The surface this binder covers lies on a carbonic anhydrase from Planctomycetota, possibly one domain of a longer protein. It consists mainly of a loop flanked by two helical stretches, with a mix of nonpolar side chains, polar groups and backbone. The binder is a 65-residue minibinder. All structures and binding effects here are computed, and none has been measured in a laboratory.

Target sequence: MTFCTAINCLDGRTQEPVVAYLKNHFKVKYVDMITEAGPVQYLADDPSGQIANSILERTELTIVRHNVVNVAIVAHYNCLGNPVCEKTQKRQLTHARDFLKKKFPKQNIQNFWVDSDWQLNIIE

Starting binder: MEERLRKEFEKLRKKLEGKTFEEALKIAQEELGKIGEKESNKKFVMALKRKAREYLIEKLRKENQ

Computed backbone of the complex, before any changes:
């Protein structure tokens, strides 16, 4: 329980907030960060595609290598990689969580939103 | 899908012309959000988002010169 996994945007404005929040939230020392430009869209809307598969492979690697039990999916305000509104990104988060839960049924999958103040909010 | 995609992007592009990068990103987020809510073809929506992203990147490049 010294690691969690975060699937997060490559946007640098999110990196420190995500790491800090998740360390405290999951009570872990380290966050394995898997980045992509707006990764939630691929998990939600193109789950059999090449980018989603790469995310899954890297997620599985962290689970196997570090015995990760908690996996975070993060979307954020002002995302260029996934230029859709907050409402749509939150719906994508729901679909992405459902998809990951099927792939990793033993893991706890949680969704987070980074708001315009760059603070994390738990989404259901 | 190519012709439909071109027409939909052209409509979006016209709304983004003359705007700053941040203004254009906000407009694109609103418009693509509306389209994504009503469109069942997710591959189409993703293709449209990709075209919008490419346009926005180019707009940002011009602002930084």
């Amino acid at each position: 329980m010294t690691f969690c996994t975060a699937i997060n945007c490559l946007d640098g404005r999110t990196q420190e907030p995500v790491v800090a929040y998740l360390k405290n939230h999951f009570k872990v020392k380290y966050v394995d960060m898997i980045t992509e430009a707006g990764p939630v869209q691929y998990l939600a809307d193109d789950p059999s595609g090449q980018i989603a598969n790469s995310i899954l492979e890297r997620t599985e690697l962290t689970i196997v290598r570090h015995n990760v039990v908690n996996v975070a999916i993060v979307a954020h305000y002002n995302c260029l990689g996934n230029p859709v509104c907050e409402k749509t990104q939150k719906r994508q988060l729901t679909h992405a969580r459902d998809f990951l839960k099927k792939k990793f049924p033993k893991q706890n999958i949680q969704n987070f939103w980074v708001d315009s103040d760059w603070q994390l909010n738990i989404i259901e | 899908m190519e012709e439909r995609l071109r027409k939909e992007f052209e409509k979006l592009r016209k709304k983004l012309e003359g705007k700053t990068f941040e203004e254009a990103l906000k407009i694109a987020q609103e418009e693509l959000g509306k389209i994504g809510e009503k469109e069942s073809n997710k591959k189409f929506v993703m293709a449209l988002k990709r075209k919008a992203r490419e346009y926005l990147i180019e707009k940002l490049r011009k602002e930084n010169q």

The target's loop runs from Tyr77 to Cys85. Gln41, Tyr42 and Asp45 lie in one helical stretch, and Thr88, Arg91 and Gln92 in the other. The starting binder has no reliably predicted position on the target. Each round makes replacements in the best design so far and is judged against it.

What does Leu25Val do in the binder's second helix? Computed binding goes down. Valine is shorter than leucine and less comfortable in a helix, but neither version settles into a trustworthy pose, so contacts cannot explain the result. Leu25 stays.

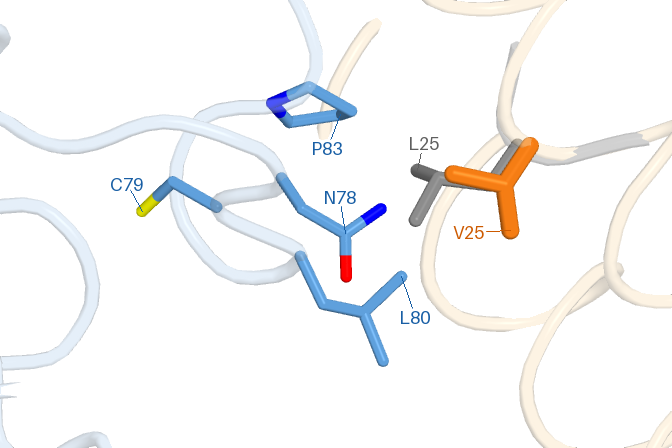
Leu25Val near the target's Asn78, Leu80 and Pro83, with the old side chain in gray, the new one in orange and target residues in blue. These views use one predicted model apiece and draw its polar contacts as dashes; only those that persist from model to model count as bonds in the text.

How about Val45Trp, in the third helix? It is predicted to strengthen binding greatly. The binder now takes up a definite position, with Trp45 resting against the target's Asp45, Val84 and Thr88. Tryptophan's broad ring reaches much farther than valine, and it probably anchors the helix by covering the methyl groups of Val84 and Thr88. This becomes the best design so far.

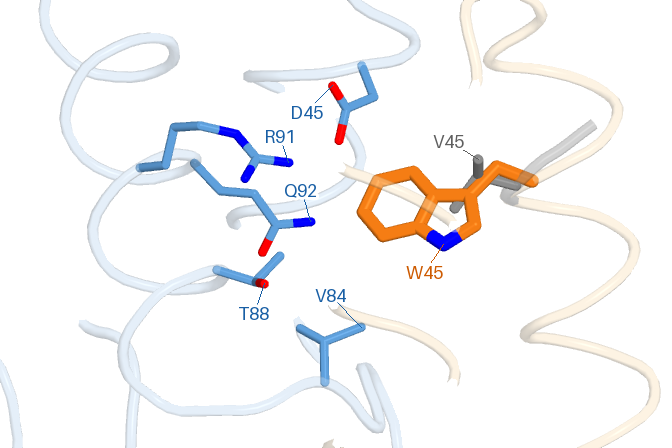
Val45Trp with the target's Asp45, Val84 and Thr88.

Does Arg13Lys, in the first helix, make a difference? Computed binding is about the same. Both side chains are positively charged, and neither keeps in touch with the target. Arg13 is retained.

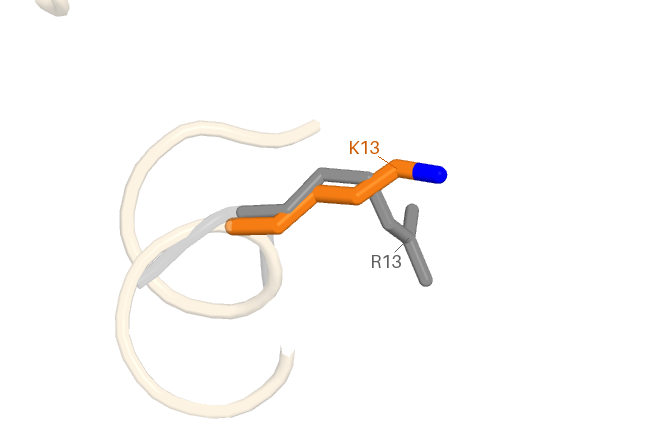
Arg13Lys, with no target residue close enough to draw.

What happens with Lys11Glu+Gly33Ser? The result is expected to be a much stronger binder. Position 11, in the first helix, has no lasting target contact with either charge. In the second helix, Gly33 only grazed the target's Val84 and Thr88, whereas Ser33 sits against Cys85 and hydrogen bonds to its backbone and to Thr88. A small hydroxyl suits such a close approach to polar groups.

Elsewhere, the binder loses Gln29's backbone hydrogen bond to Cys85, Glu37's salt bridge to Lys87 and Lys49's packing against Val84. The contacts point toward serine, though this round cannot separate the replacements. Both are carried forward with Trp45.

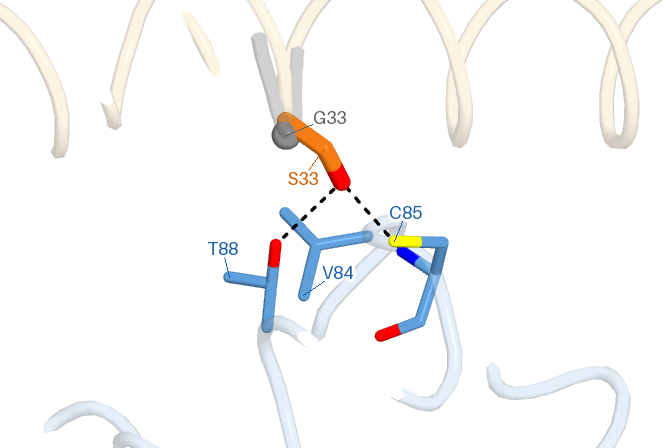
Gly33Ser with the target's Val84, Cys85 and Thr88.

What comes of Glu8Gln? Predicted binding holds roughly steady. The replacement removes a negative charge from the first helix, where neither residue has a persistent target contact, and it is not adopted.

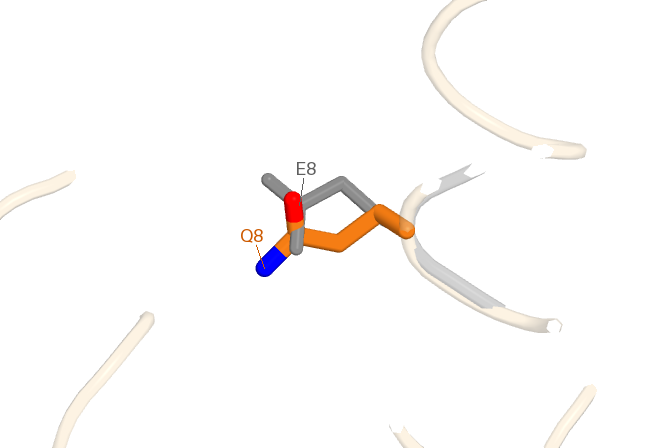
Glu8Gln, with no target residue within drawing range.

How does Leu32Phe fare in the second helix? Computed binding goes down sharply. Leu32 fits against the target's Pro83, but phenylalanine only brushes Pro83 and Val84. The binder's Lys49 also stops packing on Pro83, although Trp45 picks up contact with the target's Asp45. Both leucine and phenylalanine are hydrophobic, so shape is the likely issue: a branched side chain seems to fit this proline better than a rigid, flat ring. Leu32 stays.

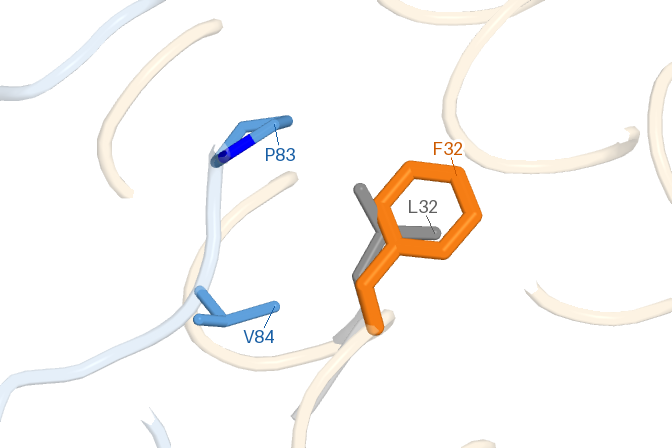
Leu32Phe beside the target's Pro83 and Val84.

What is the effect of Leu25Ile+Leu56Ala? The pair is predicted to weaken binding substantially. These leucines, from the second and third helices, both lie against the target's Leu80. Ile25 keeps that contact but loses Asn78, while Ala56 hardly reaches Leu80. The binder's Glu22 also loses its hydrogen bond to Asn78. Poorer coverage of this end of the loop is a plausible cause, though the cost cannot be divided between the replacements. Both leucines remain.

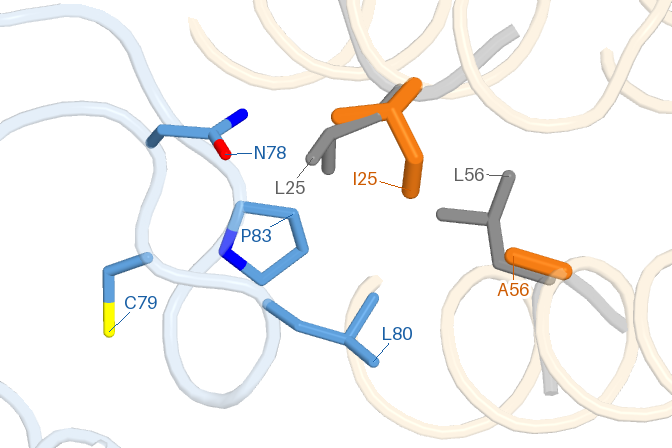
Leu25Ile+Leu56Ala around the target's Asn78, Leu80 and Pro83.

And Glu22Met+Leu32Tyr, both in the second helix? This design is expected to be a far weaker binder. Methionine gives up glutamate's hydrogen bond to the target's Asn78 and makes only glancing contact there. Tyr32, like phenylalanine before it, merely skims Pro83 and Val84. The binder's Leu25 also stops packing on Asn78, and Lys49 on Pro83. Since a ring at 32 was costly alone, this round does not establish the value of Glu22. Neither replacement is kept.

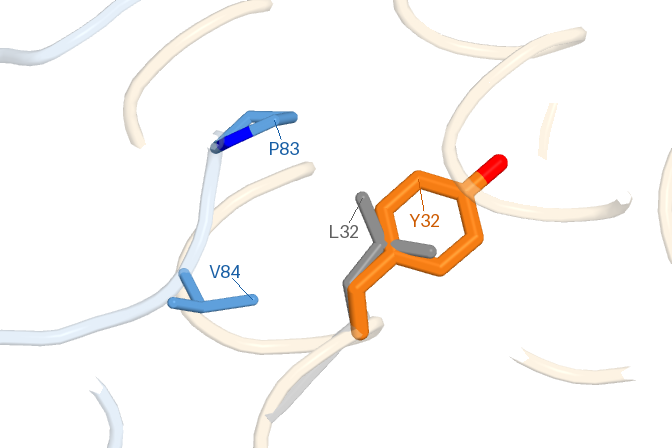
Leu32Tyr beside the target's Pro83 and Val84.

Does Lys59Leu, late in the third helix, change anything? Computed binding is essentially unchanged, and Lys59 stays. Neither residue holds a contact with the target. The binder's Lys49 loses its packing against Pro83 here too, which suggests that this contact is dispensable.

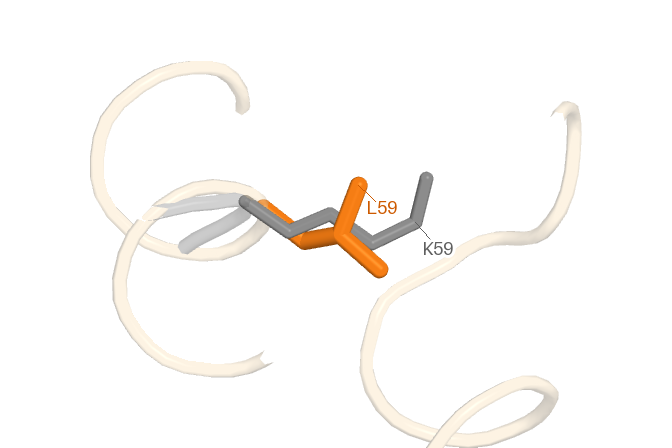
Lys59Leu, with no target residue near enough to show.

What follows from Leu32Glu+Ser33Asp? Computed binding goes down a long way. Asp33 preserves serine's contacts, including the hydrogen bonds to the target's Cys85 backbone and Thr88. Glu32, however, scarcely meets Pro83 and Val84. Lost nonpolar packing fits the earlier results at 32, but partly burying aspartate's charge could also be expensive. The pair is discarded.

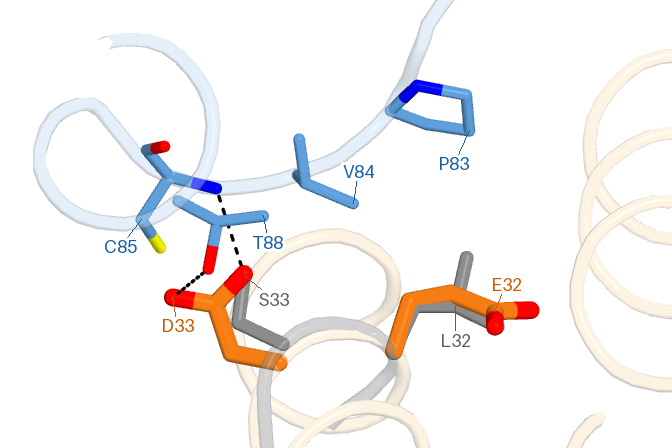
Leu32Glu+Ser33Asp with the target's Pro83, Val84, Cys85 and Thr88.

How does the binder respond to Arg13Lys+Asn64Gln? Predicted binding stays about level. These are conservative replacements in the first and third helices, with no stable target contacts before or after. The binder's Gln29 regains its backbone hydrogen bond to Cys85, and Lys42 moves away from the like charge of the target's Arg91. Both shifts sound helpful, yet they bring no clear gain, and the best design so far stands.

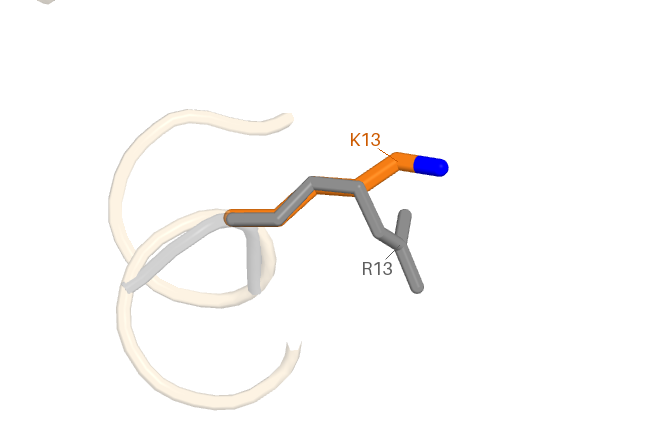
Arg13Lys, with no target residue close enough to appear.

What about Ser33Met+Arg53His? It is predicted to weaken binding severely, and the binder no longer has a dependable pose. Ser33 had hydrogen bonded to the target's Cys85 and Thr88. Arg53, in the third helix, had lain along Leu80 and Gly81 and hydrogen bonded to the Gly81 backbone. Methionine lacks serine's hydroxyl and histidine lacks arginine's reach, so either could be responsible. Both are dropped.

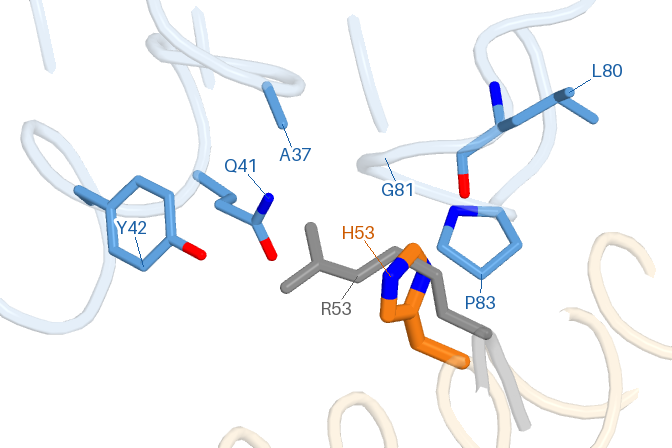
Arg53His with target residues including Tyr42, Leu80 and Gly81.

Where does Trp45Met+Leu56Tyr lead? The design is expected to be a much weaker binder. Met45 has no sustained target contact where tryptophan covered Val84 and Thr88. Tyr56 trades leucine's packing on the target's Leu80 for a hydrogen bond to that residue's backbone and contact with Pro83. The binder's Glu22 and Leu25 also lose their hold on Asn78. Given round two, the missing tryptophan is a likely contributor, but tyrosine may share the blame. Neither is adopted.

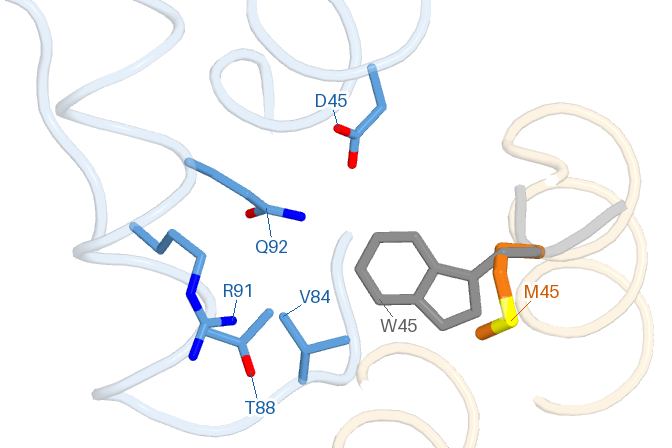
Trp45Met with the target's Asp45, Val84 and Thr88.

What does Lys26Gly+Ser33His do in the second helix? Computed binding goes down steeply. Lys26 had only slight contact with the target's Tyr77, and glycine has none. His33 packs against Cys85 and Lys87 and still hydrogen bonds to Thr88, but loses the bond to the Cys85 backbone.

The wider interface shifts as well: the binder's Leu25 leaves Leu80 for Pro83, Met46 loses Gln41, and Lys42 gains a salt bridge to the target's Asp45. Histidine's bulk may displace the helix, or glycine may loosen it. The pair is set aside.

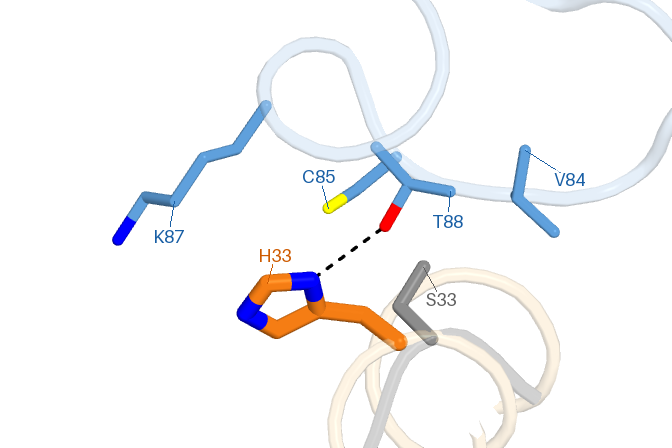
Lys26Gly+Ser33His, shown at Ser33His with the target's Cys85, Lys87 and Thr88.

What happens with Glu11Lys+Arg13Lys? Computed binding barely moves, so the best design so far is unchanged. Neither position has a steady target contact, and the loss of Leu25's packing on Asn78 and Lys49's on Pro83 has little apparent cost. This round undoes Lys11Glu alongside a replacement that was neutral by itself, which implies that Gly33Ser supplied the gain in round four.

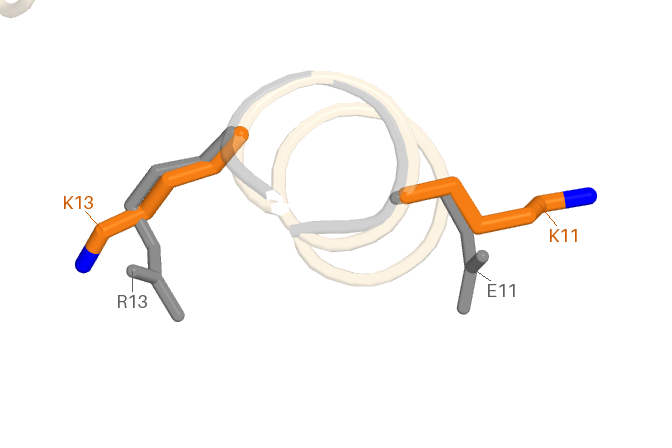
Glu11Lys+Arg13Lys, with no target residue near enough to draw.

How does Ser33Asn+Trp45His turn out? It is predicted to weaken binding greatly, leaving the binder's placement uncertain. Asparagine can hydrogen bond, but needs more room than serine did beside the target's Cys85 and Thr88. Histidine offers a smaller, more polar ring than the one that covered Val84 and Thr88. Either mismatch might explain the result, and Ser33 and Trp45 both stay.

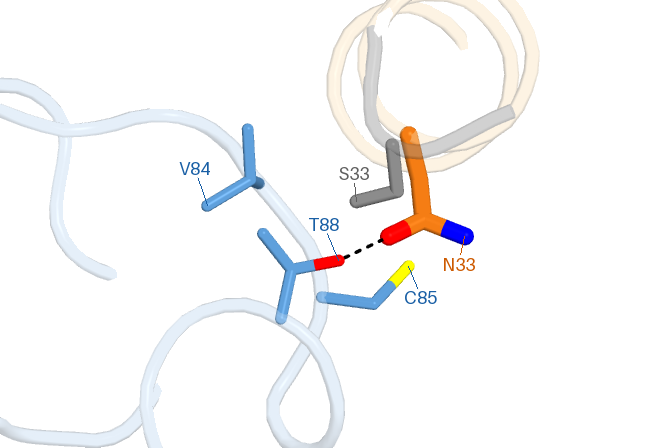
Ser33Asn with the target's Val84, Cys85 and Thr88.

What is the result of Gln29Arg+Leu56Tyr? Computed binding goes down. In the second helix, Arg29 keeps glutamine's packing on the target's Pro83 and Val84, and adds contact with Cys85 and a hydrogen bond to Asn78. Tyr56 again swaps packing on Leu80 for a backbone hydrogen bond and contact with Pro83.

Meanwhile, the binder's Glu22 and Leu25 lose Asn78, as in the other Tyr56 design, and Ser33 loses its hydrogen bond to Thr88. The new contacts seem not to repay the ones they displace, and the pair is not kept.

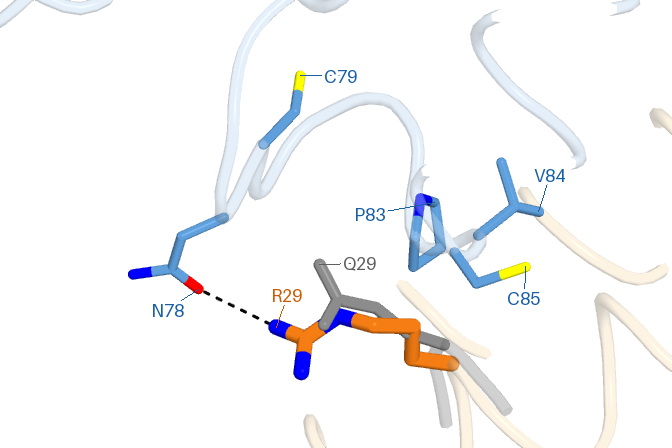
Gln29Arg with the target's Asn78, Pro83, Val84 and Cys85.

The best design overall comes from round four and carries Lys11Glu+Gly33Ser+Val45Trp. It has a confidently modelled interface and is expected to be a far stronger binder than the start.

Final binder: MEERLRKEFEELRKKLEGKTFEEALKIAQEELSKIGEKESNKKFWMALKRKAREYLIEKLRKENQ

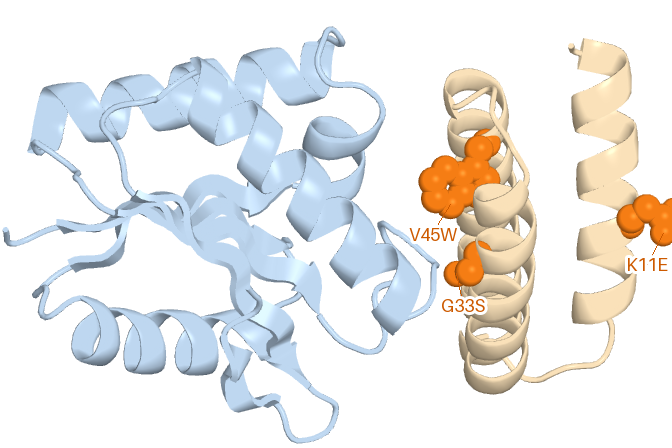
The final complex, with the target in pale blue, the binder in pale orange and side chains that differ from the start as orange spheres.

For this target, the predictions favor a binder whose second and third helices cover the loop from Asn78 to Cys85 and reach Thr88. The best supported choices are a large aromatic side chain at binder position 45, tryptophan over Val84 and Thr88; a small hydrogen-bonding serine at 33, facing the Cys85 backbone and Thr88; and leucine at 32, against Pro83.

The remaining positions are less cleanly tested. The binder's Phe21, Leu25 and Leu56 give nonpolar cover to the target's Leu80, and Gln29 lies over Pro83 and Val84. Glu22 hydrogen bonds to Asn78, Arg53 to the Gly81 backbone, and Lys49 to Gln41 and Asn82. Met46 packs against the target's Gln41, Tyr42, Asp45 and Asp46.

The predictions argue against aromatic rings at 32 and, mostly from paired replacements, against a charge there, anything larger than serine at 33, smaller side chains at 45, and replacing the leucines around Leu80. The replacements tried at binder positions 8, 11, 13, 59 and 64, which lack steady target contacts, offer little predicted benefit.